The starting design is a 120-residue nanobody, numbered sequentially along its chain, and its target is the bacterial small ribosomal subunit protein bS20.

Target sequence: MANIKSAKKRINQTNRRSEINKSRRSQIRSGIKNLHSLILNKKKEESRKKFLSIESALSKAVSKGIFKKNTASRVISRLSGKLKKISQ

Starting nanobody: QVQLQESGGGLVQPGGSLRLSCTASESIYSFISIGWYRQISGKERELVARIDITYDTTDYSDSVKGRFTITRDNTKNTVYLQMNSLKRGDTAVYYCNAEDLLADPALDIWGQGTQVTVSS

Here is the predicted structure of the unmutated complex.
């Protein structure tokens, strides 16, 4: 049977994992904000580099179970669409 | 957790105007879309106005076209609903709603609502 010390340890581990997942989500949200700023300022090459960075981060997040594959595909599709409109 | 806070509701006479504000606790660039729904007493929640964050396109219900305008201020993470030529039929609780780009399953984020009352 779990004692009070074991229960505390399990709760603390769960809380740490939740905070790590929140941090990874927040990092991706910040990256998307940065990409939109680059797009608005017509920074074509910087936007492309930032988009690739976000794509890599999403792929890693999917492998860690933070996002489902469909979520990552949706994000990539919408950001790629906006990136293409920095034409020229 | 992303949170939405509405403000700007109140009592106004027919023909009057109000501006609603919805402020997000995080950057609205992380949303697919954000906008306004309303619930008229005894009815289901219905779309009023919505803006797609990626493509900057707007959608309005037919009942408010030409009278209501949705806009945004990205620096304040805020969207506005300018409501002009208000009618008694516009009396409702107005809710801000955002569709989170990163949520899975896709869950809508709702504010607490703000009352708009159009009465003489």
């Amino acid at each position: 049977m779990a004692n009070i010390k074991s229960a505390k340890k399990r709760i603390n581990q769960t809380n740490r994992r939740s905070e790590i997942n929140k941090s990874r989500r927040s990092q991706i949200r910040s990256g998307i904000k940065n990409l939109h700023s680059l797009i608005l300022n017509k920074k074509k090459e910087e936007s492309r580099k930032k988009f690739l960075s976000i794509e890599s981060a999403l792929s890693k997040a999917v492998s860690k179970g933070i996002f489902k594959k469909n979520t990552a595909s949706r994000v990539i599709s919408r950001l790629s669409g906006k990136l293409k409109k920095i034409s020229q | 957790q992303v949170q939405l806070q509405e403000s700007g509701g109140g009592l106004v006479q027919p023909g009057g105007s109000l501006r609603l504000s919805c402020t997000a606790s995080e950057s609205i660039y992380s949303f697919i879309s954000i906008g306004w729904y309303r619930q008229i007493s005894g009815k289901e929640r219905e779309l009023v106005a919505r803006i797609d964050i990626t493509y900057d396109t707007t959608d309005y219900s037919d009942s408010v076209k030409g009278r209501f305008t949705i806009t945004r201020d990205n620096t304040k993470n805020t969207v506005y609903l300018q409501m002009n030529s208000l009618k008694r039929g516009d009396t409702a609780v107005y809710y801000c709603n955002a569709e989170d780009l990163l949520a899975d399953p896709a869950l809508d984020i709702w504010g607490q609502g703000t009352q708009v009352t159009v009465s003489s």

The nanobody sits against a largely helical face rich in arginine and lysine. CDR1 lies along the target's Arg29, Lys33 and His36, while CDR2 meets Arg78, Lys82 and Lys85. CDR3 reaches a nonpolar patch around Ile28, Phe67 and Val75. Every structure and change in binding described here comes from computation, with nothing measured in a lab.

Each round edits the incumbent, the best design so far. Edited residues are always the nanobody's, and the residues they touch are the target's.

What happens if we change tyrosine 29 to phenylalanine, serine 30 to tyrosine and leucine 102 to glycine? Tyr29 rests on Lys33 and His36, Ser30 on Arg29, and Leu102 on Ile28, Arg29 and Phe67. The variant comes out behind in the prediction, with no reliable placement on the target. Glycine leaves nothing to cover the nonpolar patch, a plausible cost, though any of the edits could contribute.

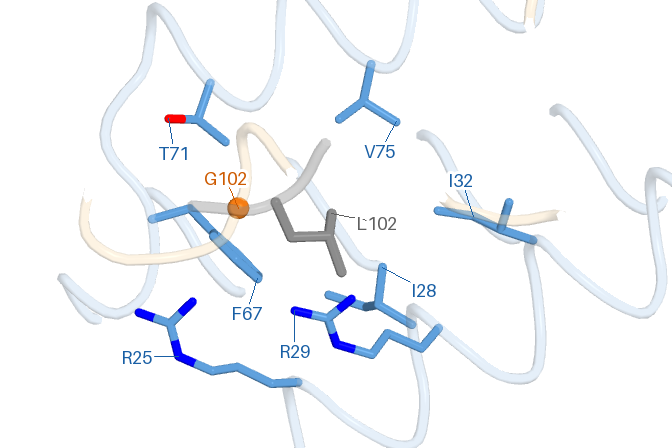
Leucine 102 to glycine, overlaid on the earlier pose near Ile28, Arg29 and Phe67, with the old side chain gray, the new residue orange and target residues blue. In every panel, a dashed line is a polar contact in that particular model; the discussion ignores those that don't recur across predictions.

How about serine 30 to asparagine with alanine 103 to serine? Ser30 touches Arg29, and the backbone of Ala103 hydrogen-bonds to Arg74. This pair is computed to be unfavorable, and its binding position is uncertain. Serine keeps the backbone groups that bond needs, so the contacts offer no clear explanation.

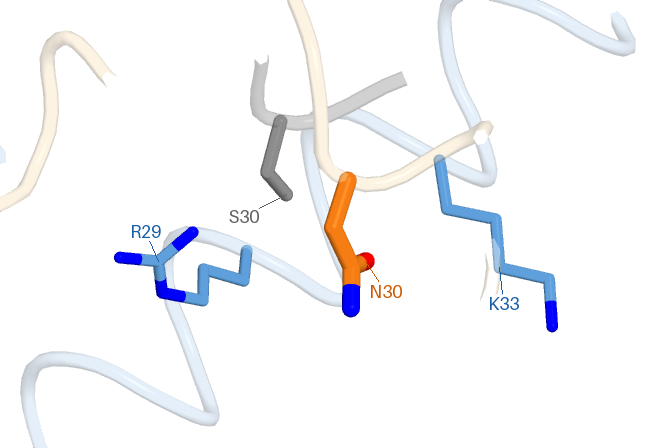
Serine 30 to asparagine, beside Arg29 and Lys33.

Next, what of tyrosine 55 to arginine and leucine 101 to phenylalanine? Tyr55 lies against Lys85, while Leu101 touches Arg74 and Val75 and bonds to Arg74 through its backbone. The edits are expected to reduce affinity, and no dependable pose emerges. Arginine may be repelled by Lys85, or the ring may crowd Val75.

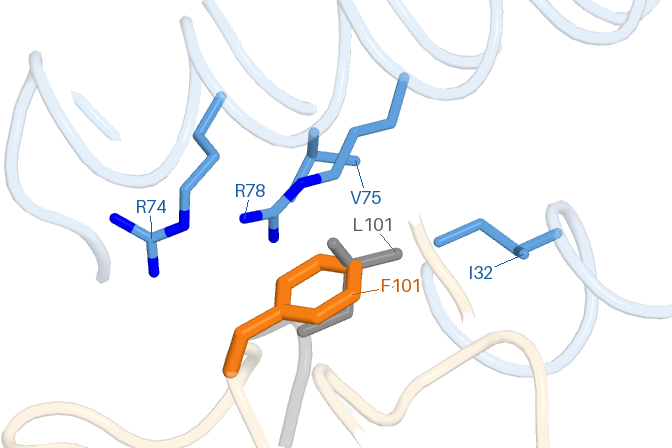
Leucine 101 to phenylalanine, among Arg74, Val75 and Arg78.

Suppose we change tyrosine 29 to aspartate, aspartate 52 to glutamine and alanine 103 to tyrosine? Tyr29 covers Lys33 and His36, Asp52 forms a salt bridge with Arg78, and Ala103 has its backbone bond to Arg74. The prediction puts this variant behind and cannot place it firmly. Giving up both an aromatic surface and a charge pair could account for that.

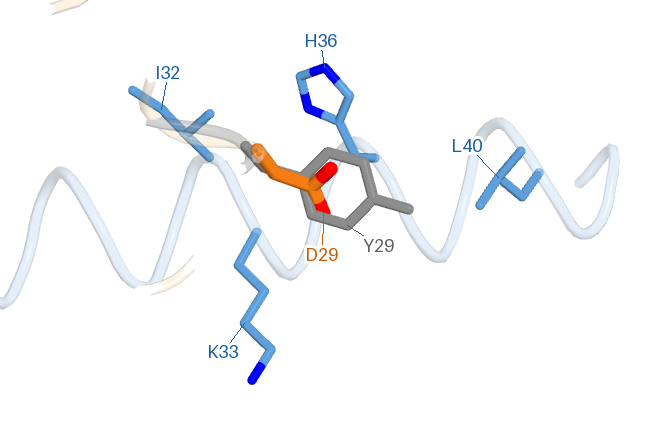
Tyrosine 29 to aspartate, overlaid on the earlier pose by Lys33 and His36.

What do serine 33 to threonine, threonine 58 to isoleucine and alanine 106 to proline do? None of the original residues touches the target consistently. The combination is computed to be unfavorable, with an unresolved pose. Lost contacts cannot explain it, but proline restricts the backbone and might reshape CDR3.

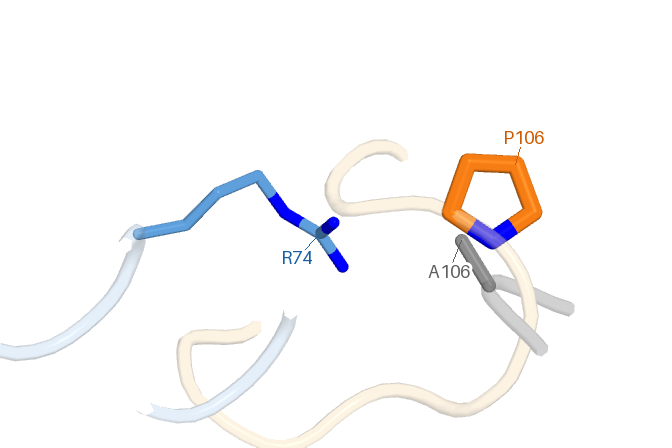
Alanine 106 to proline, near Arg74.

And tyrosine 29 to tryptophan, serine 30 to asparagine and threonine 54 to glutamine? Tyr29 meets Lys33 and His36, and Ser30 meets Arg29. Thr54 touches Arg78 and Lys82, with a backbone bond to the latter. This design comes out ahead in the prediction and becomes the incumbent, carrying all three edits forward.

Trp29 now lies on His36 and Leu40, Asn30 stays against Arg29, and Gln54 adds a hydrogen bond to Arg78. The nanobody's Tyr55 also picks up Gly81. The larger ring and longer amide probably help by reaching farther, though their shares cannot be separated. Asn30 also appeared in a variant that fell behind, so its effect is unclear.

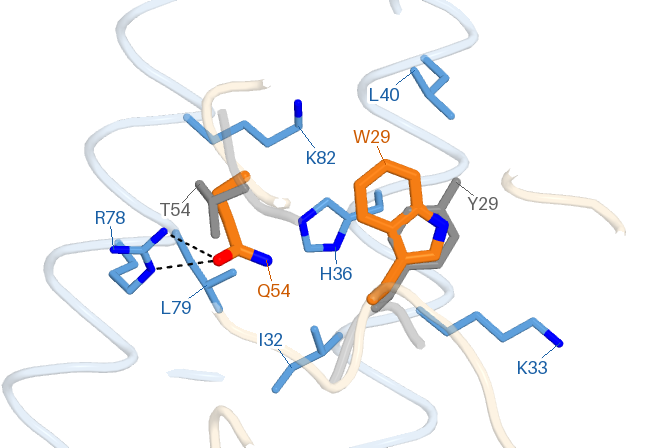
Tyrosine 29 to tryptophan and threonine 54 to glutamine, with His36, Leu40, Arg78 and Lys82.

Where do glutamate 26 to tyrosine and glutamine 54 to glutamate take us? Glu26 has a salt bridge with Arg29, and Gln54 hydrogen-bonds to Arg78 while touching Lys82. They are expected to reduce affinity. Tyr26 merely rests on Arg29, and Glu54 bonds to His36 instead of Arg78. Although Asn30 gains a bond to Arg29, the nanobody's Trp29, Ile32 and Tyr55 lose Leu40, Arg78 and Gly81 respectively. The lost salt bridge and looser packing seem to outweigh the gains.

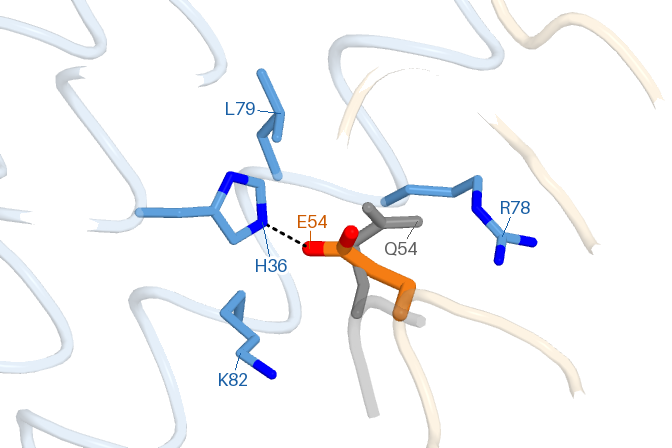
Glutamine 54 to glutamate, with His36, Arg78 and Lys82.

What follows from tryptophan 29 to leucine and tyrosine 55 to aspartate? Trp29 covers His36 and Leu40, while Tyr55 lies over Gly81 and bonds to Lys85 through its backbone. The variant falls far behind in the prediction, without a trustworthy pose. An acid might seem suited to nearby lysines, but it may not make up for removing two broad rings.

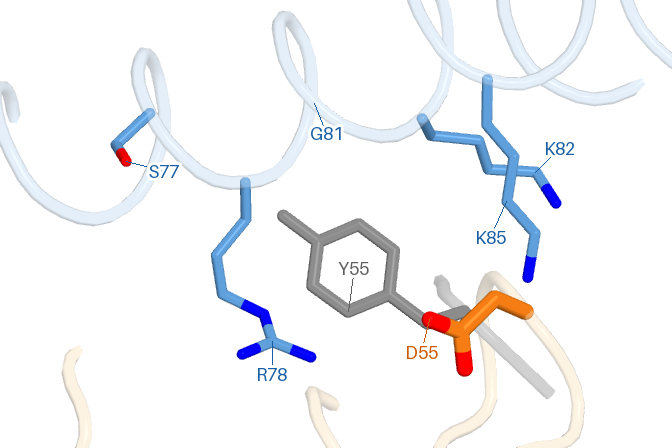
Tyrosine 55 to aspartate, overlaid on the earlier pose near Gly81, Lys82 and Lys85.

How does the design respond to asparagine 30 to glycine and alanine 103 to glycine? Asn30 touches Arg29, and Ala103 makes the backbone bond to Arg74. The result is computed to be strongly unfavorable, and its placement is unclear. Glycines add flexibility, which could loosen both loops.

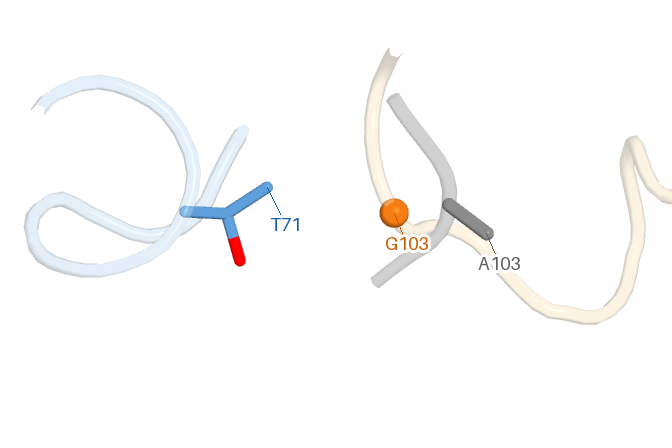
Alanine 103 to glycine, beside Thr71.

What if we pair isoleucine 32 to glutamate with aspartate 100 to valine? The nanobody's Ile32 packs against Arg78 and bonds to it through the backbone, while Asp100 forms a salt bridge with Arg29. Affinity is expected to drop, and no convincing pose appears. Valine cannot pair with Arg29, and an acid near Arg78 may be a poor trade for nonpolar packing.

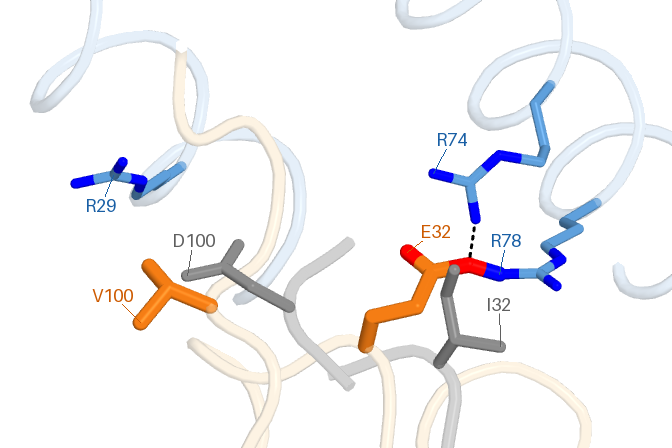
Isoleucine 32 to glutamate and aspartate 100 to valine, with Arg29, Arg74 and Arg78.

Now take tryptophan 29 to leucine with leucine 102 to phenylalanine: which way does it go? Trp29 spans His36 and Leu40, and Leu102 nestles among the target's Ile28, Arg29, Ile32, Phe67 and Val75. This variant comes out far behind in the prediction, with no settled position. Leucine may be too short for the first site, or phenylalanine too bulky for the second.

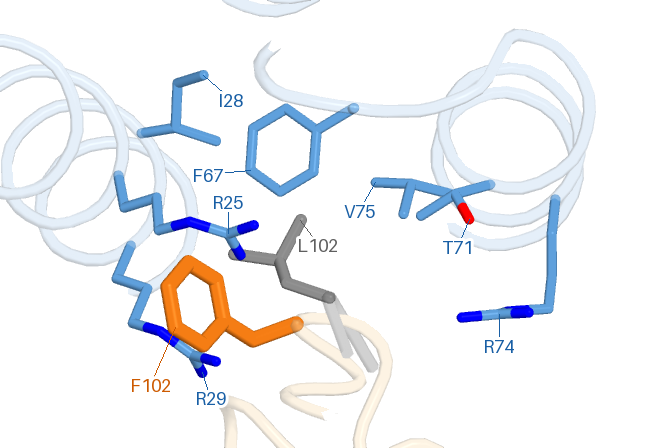
Leucine 102 to phenylalanine, overlaid on the earlier pose among Ile28, Phe67 and Val75.

What should we expect of serine 27 to methionine and aspartate 104 to asparagine? Ser27 touches Lys33, while Asp104 lies against Lys68 and Thr71, hydrogen-bonding to the former's backbone and to the latter. They are expected to reduce affinity sharply, and the pose becomes doubtful. Methionine may crowd Lys33, or asparagine may give up charge attraction without gaining reach.

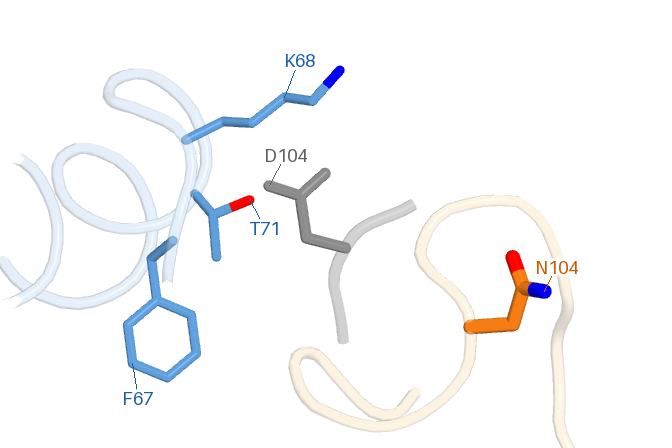
Aspartate 104 to asparagine, overlaid on the earlier pose by Phe67, Lys68 and Thr71.

How do tryptophan 29 to threonine and tyrosine 55 to glutamate fare? These rings sit on His36 and Leu40, and by Gly81 and Lys85, respectively. The change is computed to be highly unfavorable, leaving no credible pose. As with the leucine and aspartate pairing, aromatic surface at one or both sites seems more valuable than added negative charge.

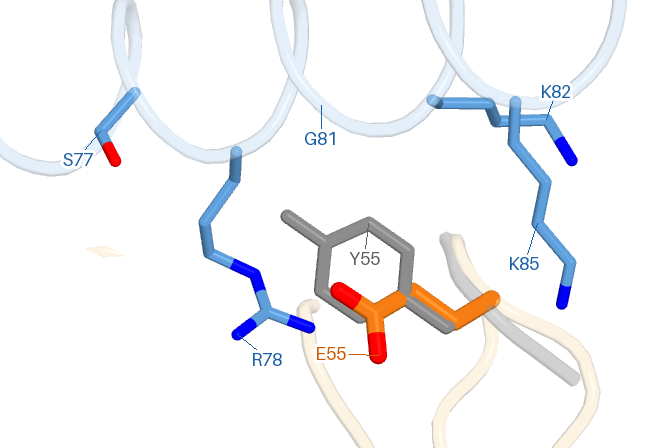
Tyrosine 55 to glutamate, overlaid on the earlier pose near Gly81, Lys82 and Lys85.

What about glutamine 54 to valine with leucine 102 to phenylalanine? Gln54 engages Arg78 and Lys82, and Leu102 fills the patch around Phe67 and Val75. The prediction leaves this pair far behind and its position undetermined. Valine has no side-chain group to bond with Arg78. Phe102 has now accompanied two large predicted losses, which suggests a poor fit without isolating it.

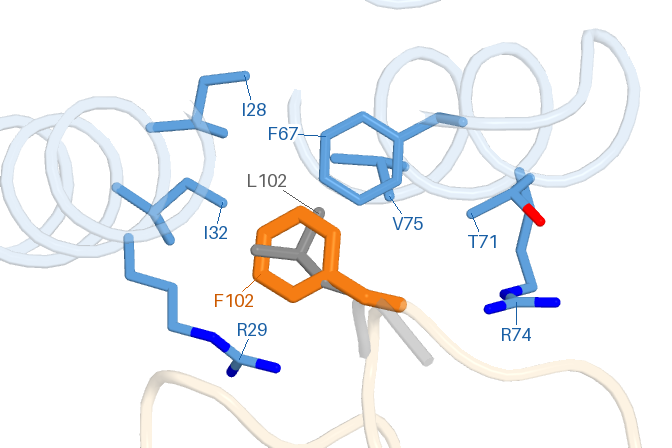
Leucine 102 to phenylalanine, overlaid on the earlier pose with the target's Ile32, Phe67 and Val75.

Suppose the edits are isoleucine 32 to valine, tyrosine 55 to histidine and aspartate 104 to leucine? The nanobody's Ile32 meets Arg78, Tyr55 meets Gly81 and Lys85, and Asp104 bonds to Lys68 and Thr71. They are expected to reduce affinity, and the variant cannot be placed with confidence. Leucine cannot make those side-chain hydrogen bonds, and the other replacements offer less surface.

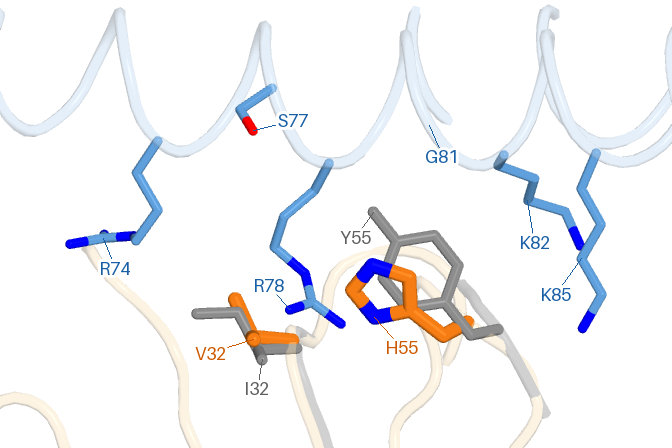
Tyrosine 55 to histidine and isoleucine 32 to valine, overlaid on the earlier pose near Arg78, Gly81 and Lys85.

What comes of threonine 58 to isoleucine and alanine 106 to leucine? Neither original residue has a lasting contact with the target. The pair is expected to enhance affinity, and both edits enter the new incumbent.

Leu106 reaches Arg74, while Ile58 stays clear of the target. Asn30 gains the target's Ile32, and Asp104 stops packing against Thr71. Arginine's long stem offers a nonpolar surface, so leucine resting there is a plausible benefit, although Ile58 could act indirectly.

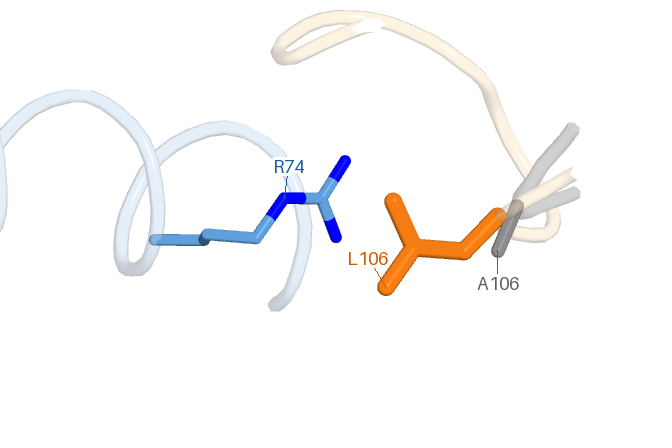
Alanine 106 to leucine, beside Arg74.

How will isoleucine 32 to leucine, aspartate 100 to leucine and leucine 101 to asparagine play out? The nanobody's Ile32 touches Arg78, and Asp100 pairs with Arg29. Leu101 lies on Val75 and Arg78, its backbone bonded to Arg74. The set is computed to be very unfavorable, with no clear pose. Removing a salt bridge and putting a polar group against Val75 could both hurt.

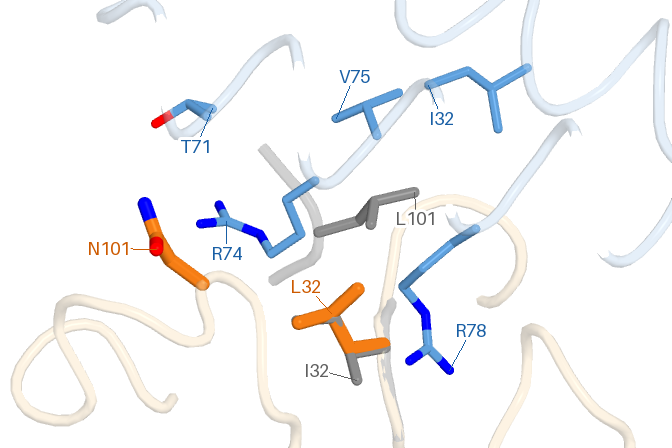
Leucine 101 to asparagine and isoleucine 32 to leucine, overlaid on the earlier pose near Arg74, Val75 and Arg78.

And what of phenylalanine 31 to leucine with aspartate 104 to glutamine? Phe31 makes no regular target contact, and Asp104 now only rests against Lys68. This variant comes out ahead in the prediction and takes over as incumbent with both edits.

Gln104 hydrogen-bonds to the backbones of Ile66 and Lys68 and to Thr71, while packing against Phe67 and Thr71. Glutamine is longer than asparagine and, unlike leucine, can donate hydrogen bonds, which may explain its fit to this target loop. Leu31 remains out of contact, but its contribution is not separately tested.

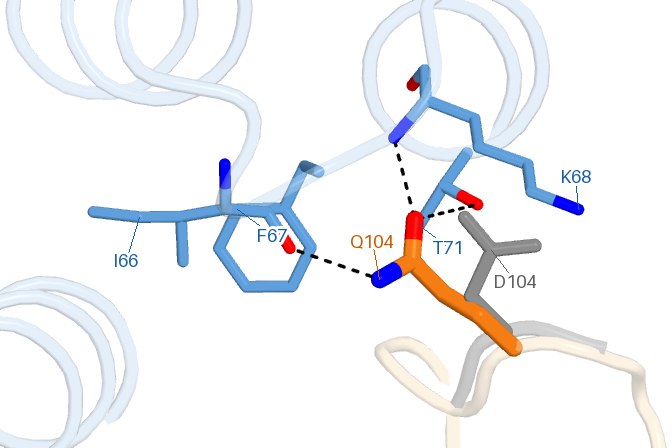
Aspartate 104 to glutamine, with Ile66, Phe67, Lys68 and Thr71.

What happens with isoleucine 32 to lysine, aspartate 100 to asparagine and leucine 106 to isoleucine? These residues currently pack on Arg78, pair with Arg29 and rest on Arg74, respectively. A large loss of affinity is expected, and no reliable pose is found. Lysine brings positive charge toward Arg78 while asparagine removes the charge facing Arg29, both likely costs on so basic a surface.

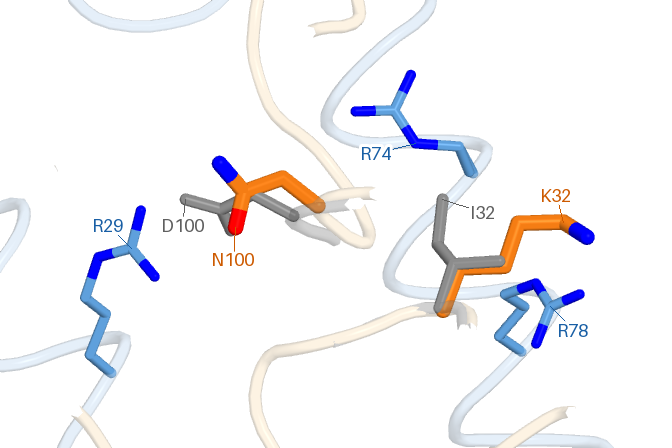
Isoleucine 32 to lysine and aspartate 100 to asparagine, overlaid on the earlier pose with Arg29, Arg74 and Arg78.

The best design overall is therefore the incumbent carrying Trp29, Asn30, Leu31, Gln54, Ile58, Gln104 and Leu106. It comes out far ahead of the start in the prediction, though its modelled interface is only moderately certain.

Final nanobody: QVQLQESGGGLVQPGGSLRLSCTASESIWNLISIGWYRQISGKERELVARIDIQYDTIDYSDSVKGRFTITRDNTKNTVYLQMNSLKRGDTAVYYCNAEDLLAQPLLDIWGQGTQVTVSS

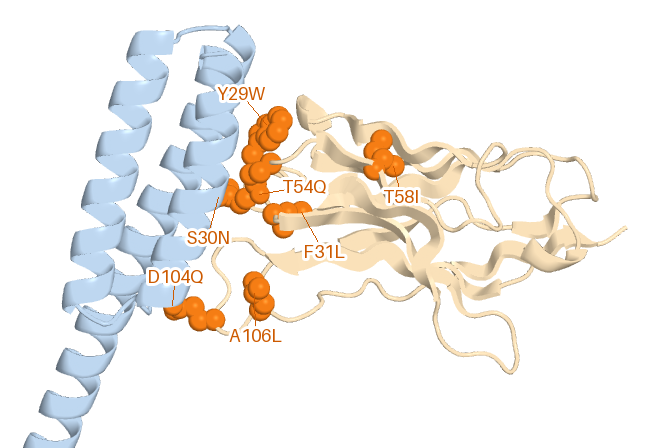
The whole final complex, with the target pale blue, the nanobody pale orange and side chains that differ from the start as orange spheres.

What does this target want from a binder? The predictions favor acids placed where they pair with its basic residues: Glu26 and Asp100 with Arg29, Asp52 with Arg78, and, in the final model, Asp56 with Lys82. They favor aromatics at binder positions 29 and 55, with tryptophan across Lys33, His36 and Leu40 and tyrosine by Arg78 and Lys85. Aliphatic side chains suit the center: the nanobody's Ile32 on Arg78, Leu101 and Leu102 around Val75 and Phe67, and Leu106 on Arg74. Long, neutral amides at 54 and 104 supply hydrogen bonds to Arg78 and the Ile66 to Lys68 loop.

Because edits always come in groups, the cautions are inferences too. The predictions disfavor removing salt bridges, trading rings for acids, adding positive charge, introducing glycine or proline into the binding loops, and replacing the central leucines with phenylalanine.